# Editing a minibinder against a GntR-type helix-turn-helix protein

The surface this binder covers is a helical face where nonpolar side chains lie among charged ones, with loops alongside. It belongs to an HTH GntR-type domain-containing protein from Actinomycetes. Every structure and change in binding described here is computed, and none is measured.

Target sequence: MTTSLLAHLTVDPASDRPPFEQVRLRIVELIADGTLLTGERLPTVRALAAHLDLAPNTVAKTYRELEAAGVIETRGRSGSFVKAGRHDAQDAGFAAASTYVGTARELGLDDDTIVSMVQRALRAT

Starting binder: QMTEEDARESLAFYAFLYAVMRELLREAPPGDRRRRRKLRRLIALHRRHRDNARRRLRRVLRRDRRRRRRQ

Here is the predicted structure of the unmutated complex.
Amino acid sequence: MTTSLLAHLTVDPASDRPPFEQVRLRIVELIADGTLLTGERLPTVRALAAHLDLAPNTVAKTYRELEAAGVIETRGRSGSFVKAGRHDAQDAGFAAASTYVGTARELGLDDDTIVSMVQRALRAT
Amino acid sequence: QMTEEDARESLAFYAFLYAVMRELLREAPPGDRRRRRKLRRLIALHRRHRDNARRRLRRVLRRDRRRRRRQ
């Protein structure tokens, strides 16, 4: 999904809107339309700045404003994430799936087992 | 059960998304019918989410007021 944000996000240098505002509003739109789900990790400031050919401080400003608005949260060195909450079913489903994957990896399950366990759960009563 | 803080955060989240979608529609090119239709759909959706969150907050506040009166 982090790669998906990079594919969906550009800046129009001809726009009257400052680059940081273009990025901010686009991220909110992607959250609102379900392209970015709750709990999903955002690119690092450096990665996004490099992708958009913007100064890192511009992207950092955008992330700070989104955090102040309650749309994203920073989890220390782990990075910035779409803020988890009570959203539509798809967002809630992805947040739950992310929690499952994290737990499964702590238990030592590999990716194939992680996927197969979900398939087994779908078949179980 | 839902705390007052959770209910307020949910309301603030949906209200913000609703407001941003309206801003985007206001500035969208008049001729871009696909984008305007998408934005109108998102406005309607997030209006409903905001309204639902507002109702949840009101229920939590009434519950908590009753608890405080008994204590």

The binder has 71 residues and two helices. The first lays Phe16, Leu17, Val20, Met21 and Leu24 across the target's surface around Leu25 and Val28, while the second approaches the target's Glu29, Ala32 and Asp33. Each design edits the binder and is compared with the parent sequence, meaning the best one so far.

## Design 1: Tyr14His and His46Phe

Here's what Tyr14His and His46Phe do to this binder: they sharply lower its predicted affinity. In the parent, Tyr14 rests against the target's His87, and His46 against the target's Ala32. The variant cannot be placed with confidence, so there are no new contacts to inspect and no way to divide the blame.

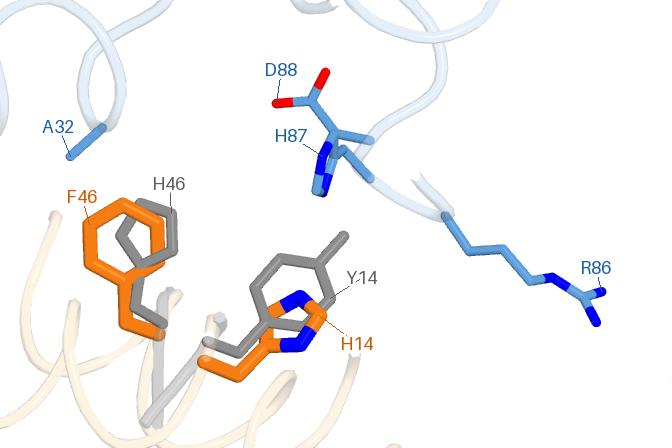
Tyr14His and His46Phe overlaid on the parent's pose, with old side chains gray, new ones orange, and target Ala32, Arg86, His87 and Asp88 blue. The close-ups each come from a single predicted structure, whose polar contacts are dashed; the text goes by what most predictions agree on, which may be fewer bonds.

## Design 2: Glu27Asp and His49Lys

The likely effect of Glu27Asp and His49Lys is that binding gets stronger. Asp27, though shorter than glutamate, keeps the salt bridge to the target's Arg17. His49 only grazed the target's Asp88, whereas the longer, positively charged Lys49 lies against it and forms salt bridges with both Asp88 and Asp91. The binder's Tyr14 also gains a hydrogen bond to the Asp88 backbone.

The new charge pairing is a plausible explanation, although neither edit is tested alone. Both enter the parent sequence.

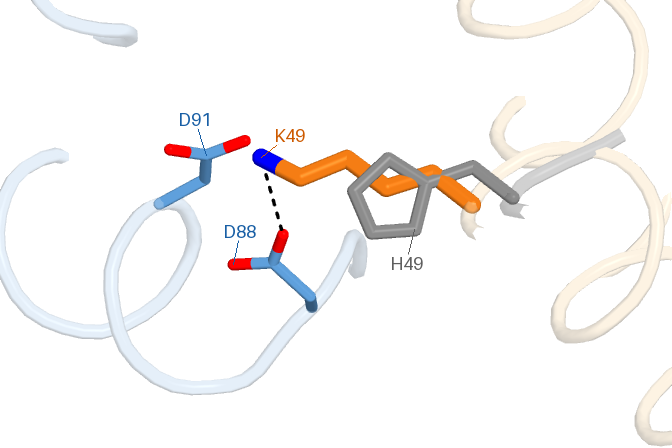
His49Lys beside target Asp88 and Asp91.

## Design 3: Asp27Tyr

The predicted outcome of Asp27Tyr is a large loss of binding to the target. No reliable pose emerges. Tyrosine cannot reproduce the salt bridge between Asp27 and the target's Arg17, and since this is the only edit, it suggests that the position needs its negative charge, a modest size, or both.

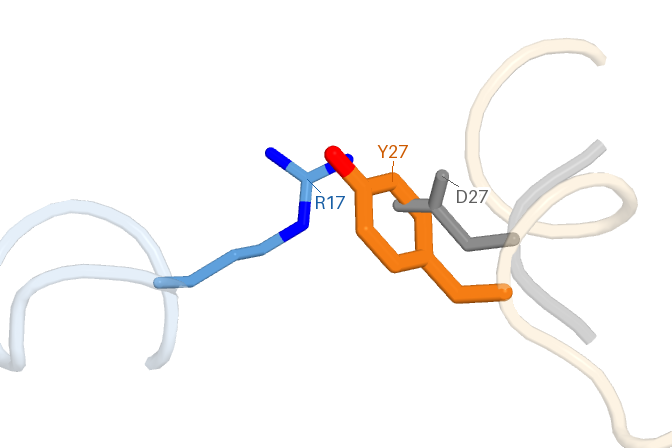
Asp27Tyr overlaid on the parent's pose, near target Arg17.

## Design 4: Glu9Asp and Arg65Ala

Per the model, Glu9Asp and Arg65Ala probably boost affinity for the target. Glu9 brushed the target's Lys83 and His87, and Asp9 brushes only Lys83. Position 65 has no lasting target contact before or after.

Elsewhere, the binder's Ser10 settles against the target's His87 and its Arg56 hydrogen-bonds to that residue's backbone, while its Asp6 stops packing against the target's Arg86. The edited residues' own contacts do not explain the gain, which may be indirect. Both edits are carried forward.

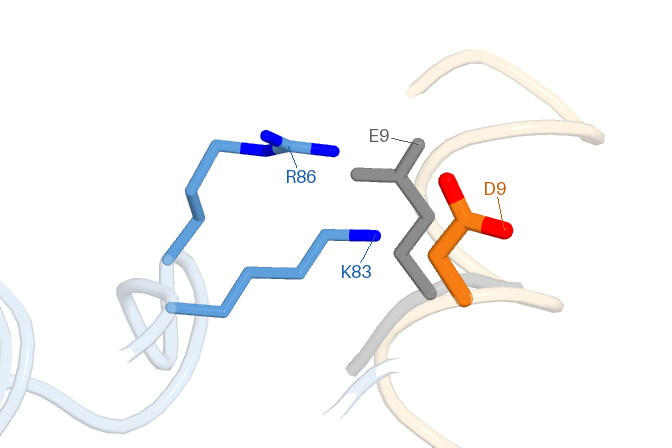
Glu9Asp with target Lys83 and Arg86.

## Design 5: Ser10Ala and Leu42Tyr

Here's what Ser10Ala and Leu42Tyr do to predicted affinity: they cut it steeply. Ser10 sat against the target's His87 and Leu42 against the target's Asp33, but the variant's placement is uncertain. Losing the serine hydroxyl or fitting a large ring in place of leucine could each be responsible.

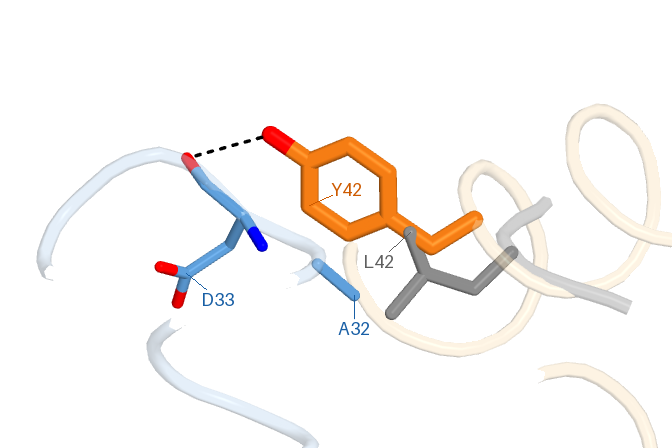
Leu42Tyr with target Ala32 and Asp33.

## Design 6: Leu24Phe

The likely effect of Leu24Phe is that binding gets much weaker. Leu24 nestles against the target's Leu25 and Glu29, and with phenylalanine there the model finds no convincing arrangement. Both side chains are hydrophobic, so the difficulty is probably shape: a broad, rigid ring may not fit where a branched chain does.

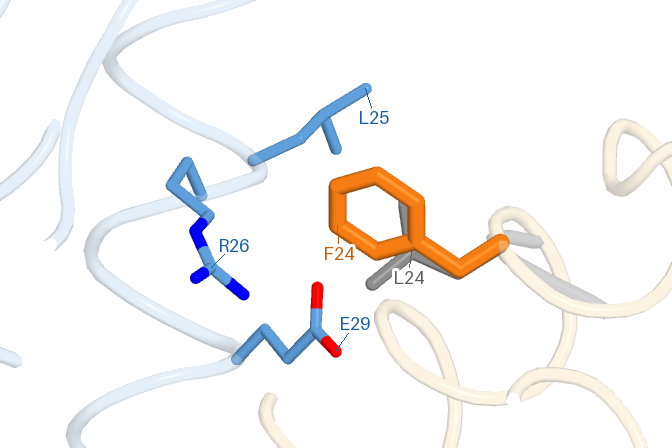
Leu24Phe overlaid on the parent's pose, with target Leu25, Arg26 and Glu29.

## Design 7: Leu17Phe and Lys38Arg

The computed outcome of Leu17Phe and Lys38Arg is a major loss of binding. Phe17 keeps leucine's contacts with the target's Val28 and Ala32 and also reaches Ile31 and Val71. Arg38 retains the salt bridge to the target's Glu29, but loses the packing and salt bridge that lysine made with Asp33.

The lost charge pair may matter, or the ring may fit less comfortably than its contacts suggest. Touching more of the target does not guarantee better predicted binding.

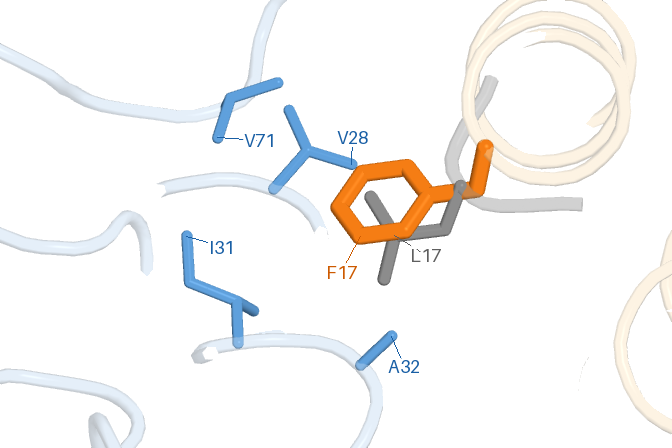
Leu17Phe among target Val28, Ile31, Ala32 and Val71.

## Design 8: Ser10His and Phe16Trp

Per the model, Ser10His and Phe16Trp probably lower affinity a great deal. Ser10 touched the target's His87, and Phe16 covered the nonpolar patch formed by the target's Val28, Ala69 and Val71. Both replacements are bulkier, so crowding is possible at either site, but the pose is too doubtful to show it.

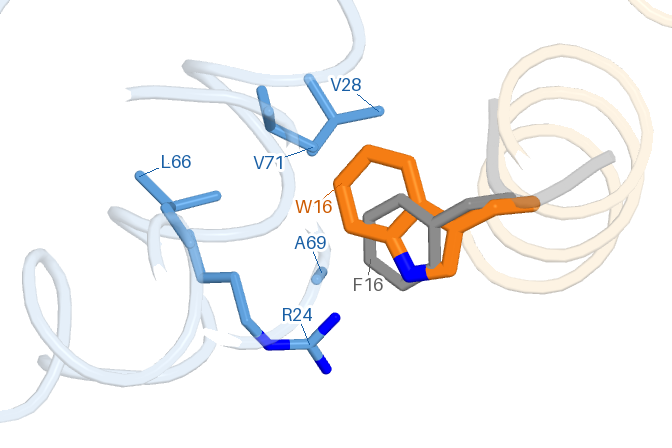
Phe16Trp with target Arg24, Val28, Leu66, Ala69 and Val71.

## Design 9: Leu42Lys and Arg56Gln

Here's what Leu42Lys and Arg56Gln do in the prediction: they greatly reduce affinity. Leu42 lay against the target's Asp33, and Arg56 hydrogen-bonded to the backbone of the target's His87. A lysine near an aspartate looks attractive on paper, yet no trustworthy complex results, and the cause could be either edit.

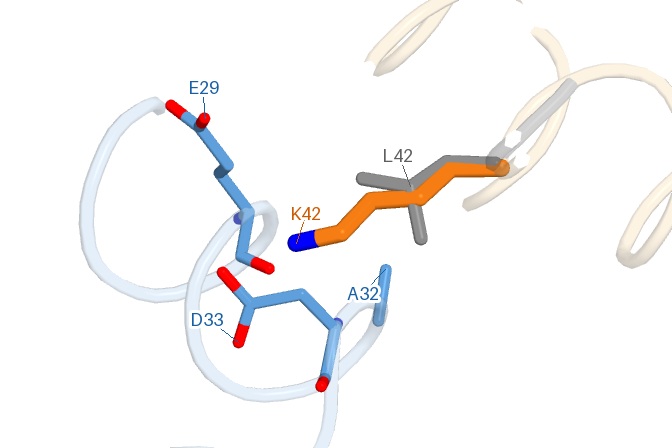
Leu42Lys overlaid on the parent's pose, with target Glu29, Ala32 and Asp33.

## Design 10: Tyr14Phe and Asp27Gly

The likely effect of Tyr14Phe and Asp27Gly is that binding gets far weaker. Phe14 lies against the target's His87 and Asp88 but lacks the hydroxyl with which Tyr14 hydrogen-bonded to Asp91. Gly27 gives up the salt bridge to the target's Arg17, and glycine also tends to destabilize helices.

The binder's Lys49 loses its pairing with Asp91, and its Arg56 loses the bond to the His87 backbone. Polar contacts thus disappear at both ends of the interface.

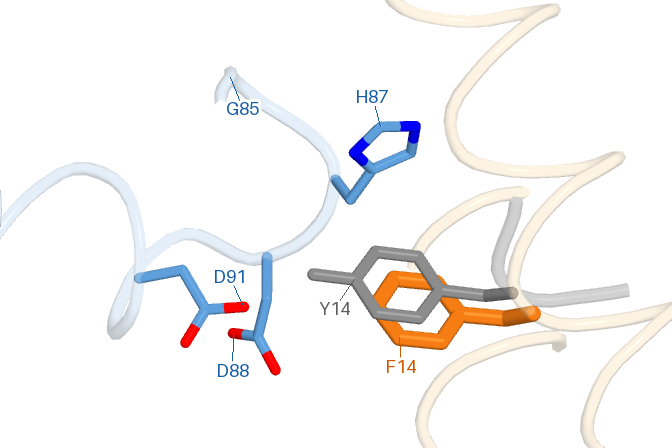
Tyr14Phe with target Gly85, His87, Asp88 and Asp91.

## Design 11: Ser10Glu and Leu24Tyr

The expected outcome of Ser10Glu and Leu24Tyr is a severe loss of binding. Each replacement keeps its predecessor's partners on the target: His87 for Glu10, and Leu25 and Glu29 for Tyr24. However, the binder's Phe16 loses contact with the target's Val28. Given the Leu24Phe result, a ring at position 24 may disturb how the helix sits, though Glu10 could contribute too.

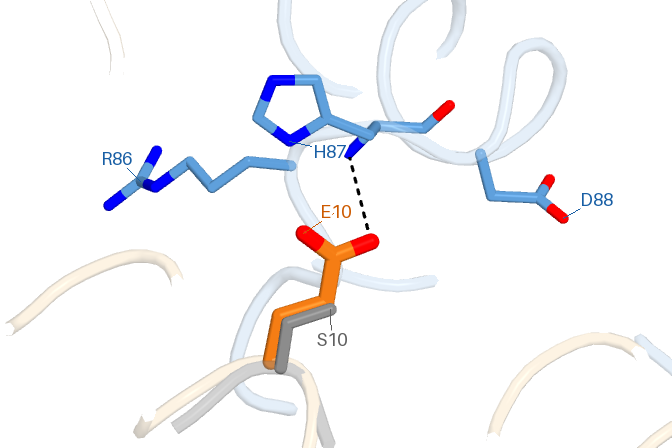
Ser10Glu with target Arg86, His87 and Asp88.

## Design 12: Phe13Ile

Per the model, Phe13Ile probably lowers affinity substantially. Phe13 packs against the target's Val71, and the isoleucine variant has no dependable pose. Isoleucine is hydrophobic too, but it is shorter and branches near the backbone, so the site seems to need the ring's reach or flat face.

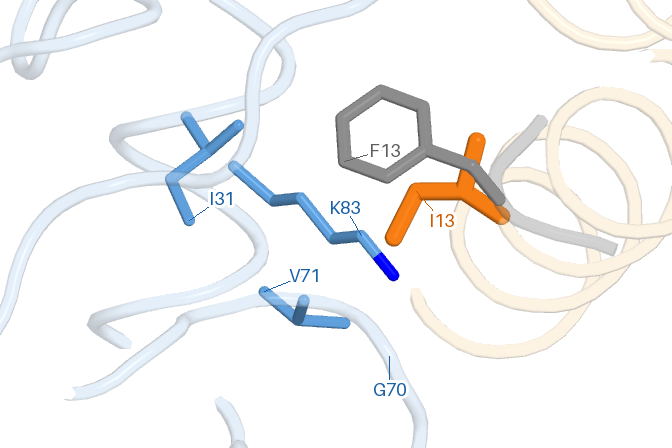
Phe13Ile overlaid on the parent's pose, with target Ile31, Gly70, Val71 and Lys83.

## Design 13: Asp27Phe and His46Phe

Here's what Asp27Phe and His46Phe do to modelled affinity: they lower it drastically. The edits remove the charge facing the target's Arg17 and the polar ring beside its Ala32, and the binder's position becomes uncertain. Since Asp27Tyr alone has a similar effect, the ring at position 27 may be explanation enough.

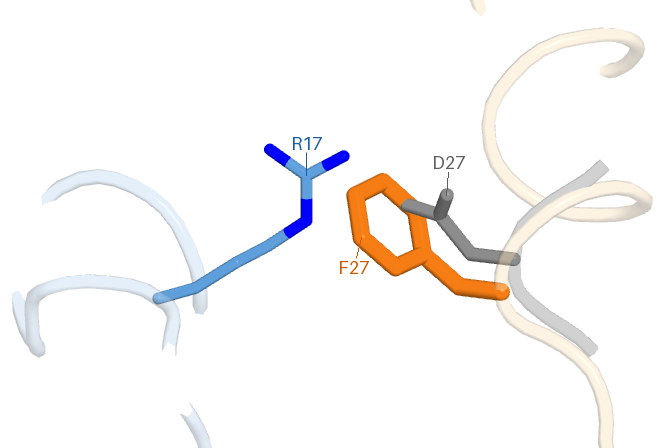
Asp27Phe overlaid on the parent's pose, near target Arg17.

## Design 14: Met2Gln and Asp6Trp

The likely effect of Met2Gln and Asp6Trp is that binding gets considerably weaker. Met2, in a loop, has no consistent target contact in the parent, whereas Asp6 forms a salt bridge with the target's Arg86. That makes the bulky, uncharged tryptophan the stronger suspect, but there is no reliable pose to check.

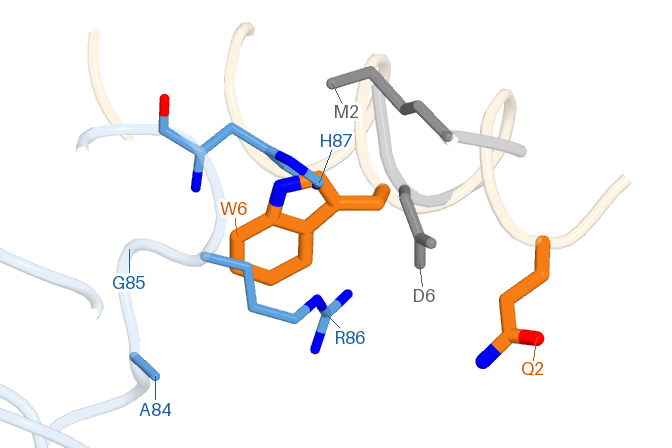
Asp6Trp and Met2Gln overlaid on the parent's pose, with target Ala84, Gly85, Arg86 and His87.

## Design 15: Asp6Ile

The predicted outcome of Asp6Ile is a heavy loss of binding, with the complex left unresolved. This design isolates position 6. Isoleucine is much smaller than tryptophan but equally unable to form a salt bridge with the target's Arg86, which points toward the missing charge as their shared problem.

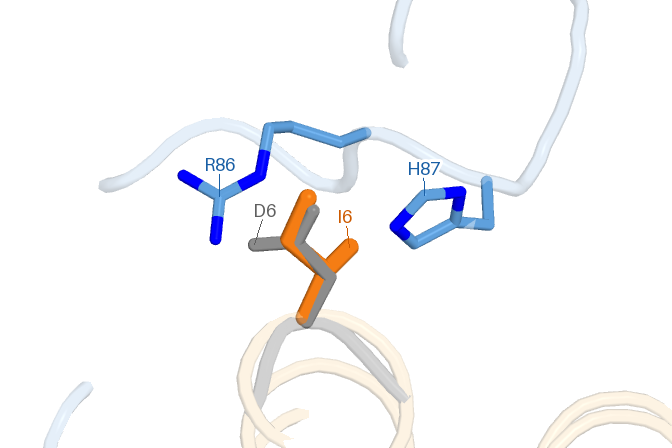
Asp6Ile overlaid on the parent's pose, with target Arg86 and His87.

## Design 16: Phe16Met and Asp27Leu

Per the model, Phe16Met and Asp27Leu probably lower affinity by a wide margin. Flexible methionine replaces the ring over the target's Val28, Ala69 and Val71, while leucine removes the charge facing its Arg17. No credible pose results. Every uncharged replacement at position 27 has accompanied a large predicted loss, so little can be concluded about methionine.

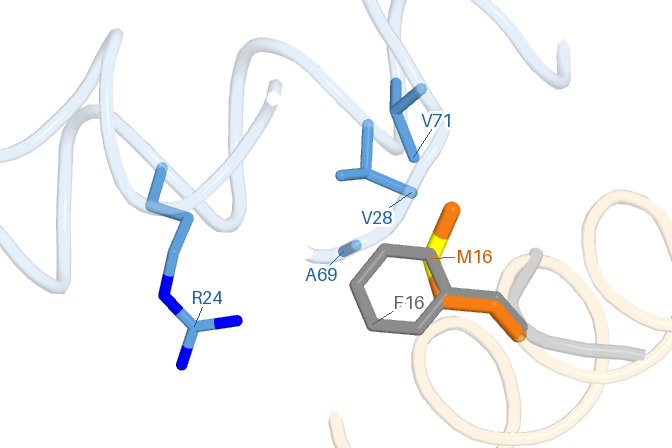
Phe16Met overlaid on the parent's pose, with target Arg24, Val28, Ala69 and Val71.

## Design 17: Tyr14Phe and Glu23Ile

Here's what Tyr14Phe and Glu23Ile do to predicted affinity: they leave it about unchanged. Phe14 loses the hydrogen bond to the target's Asp91 and only skims Asp88, and the binder's Lys49 also loses its Asp91 salt bridge. Ile23 gives up glutamate's salt bridge to the target's Arg17, but escapes the like charge of its Glu21.

Those changes may partly offset each other. Tyr14Phe is tolerated here, which suggests that Asp27Gly drives the loss in design 10. The parent sequence stays as it is.

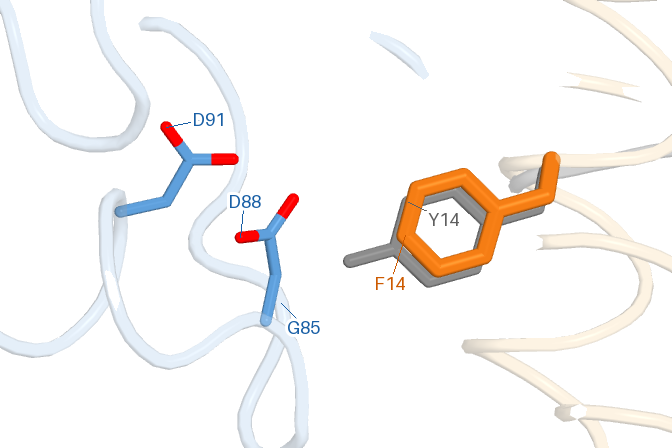
Tyr14Phe with target Gly85, Asp88 and Asp91.

## Design 18: Phe16Tyr

The likely effect of Phe16Tyr is that binding gets stronger. The ring still covers the target's Val28, Ala69 and Val71, and its new hydroxyl hydrogen-bonds to the target's Arg24. The binder's Glu23 gains a salt bridge to that same arginine, and its Asp6 packs against the target's Arg86, although its Arg56 lets go of the His87 backbone.

This single edit earns the credit, probably because it adds a polar contact while preserving the nonpolar fit. It is kept.

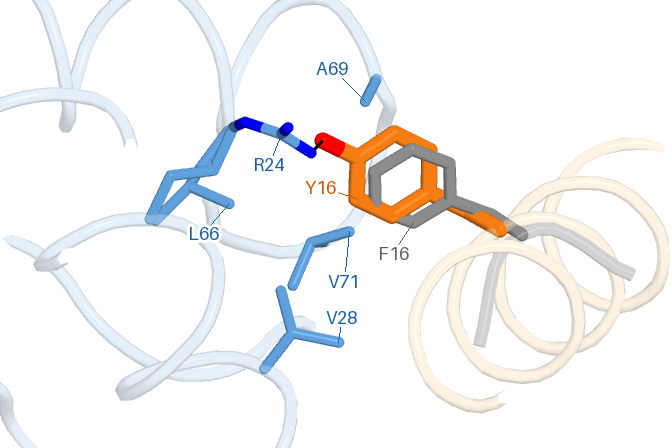
Phe16Tyr with target Arg24, Val28, Leu66, Ala69 and Val71.

## The resulting sequence

Design 18 is the best overall, carrying Glu9Asp, Phe16Tyr, Glu27Asp, His49Lys and Arg65Ala. It is predicted to bind far better than the starting binder, with a confidently modelled interface.

Final binder: QMTEEDARDSLAFYAYLYAVMRELLRDAPPGDRRRRRKLRRLIALHRRKRDNARRRLRRVLRRDARRRRRQ

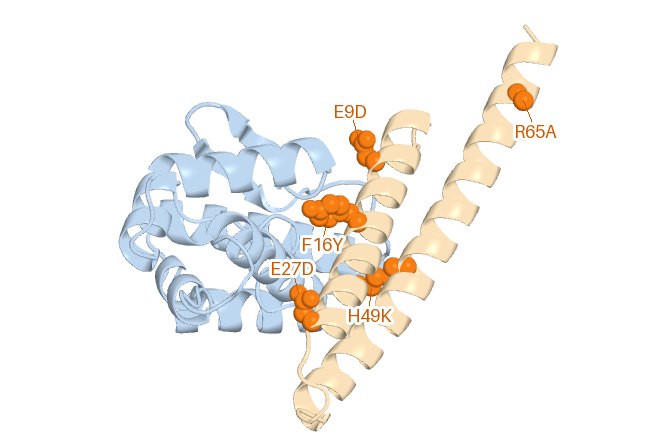
The whole final complex, with the target pale blue, the binder pale orange, and side chains that differ from the start as orange spheres.

## What this target wants from a binder

The predictions favor a closely fitted nonpolar center. On the binder, that means phenylalanine at 13 near the target's Val71, tyrosine at 16 reaching the target's Arg24, and leucine at 24. The binder's Leu17, Val20 and Met21 complete the cover over the target's Leu25, Val28 and Ala32, though the last two binder positions are untested.

Around that center, the predictions favor complementary charges. Acidic binder residues at 6, 9 and 27 face the target's Arg86, Lys83 and Arg17, respectively. The binder's Lys38 pairs with the target's Glu29 and Asp33, and its Lys49 with Asp88 and Asp91. The binder's small, polar Ser10 hydrogen-bonds to the target's His87 and the Arg86 backbone.

The clearest things to avoid are uncharged replacements at binder positions 6 and 27, an aromatic ring at 24, and isoleucine at 13. Changes at 10, 17, 38, 42, 46 and 56 also accompany large predicted losses, but only in paired edits, so keeping those residues is a cautious default.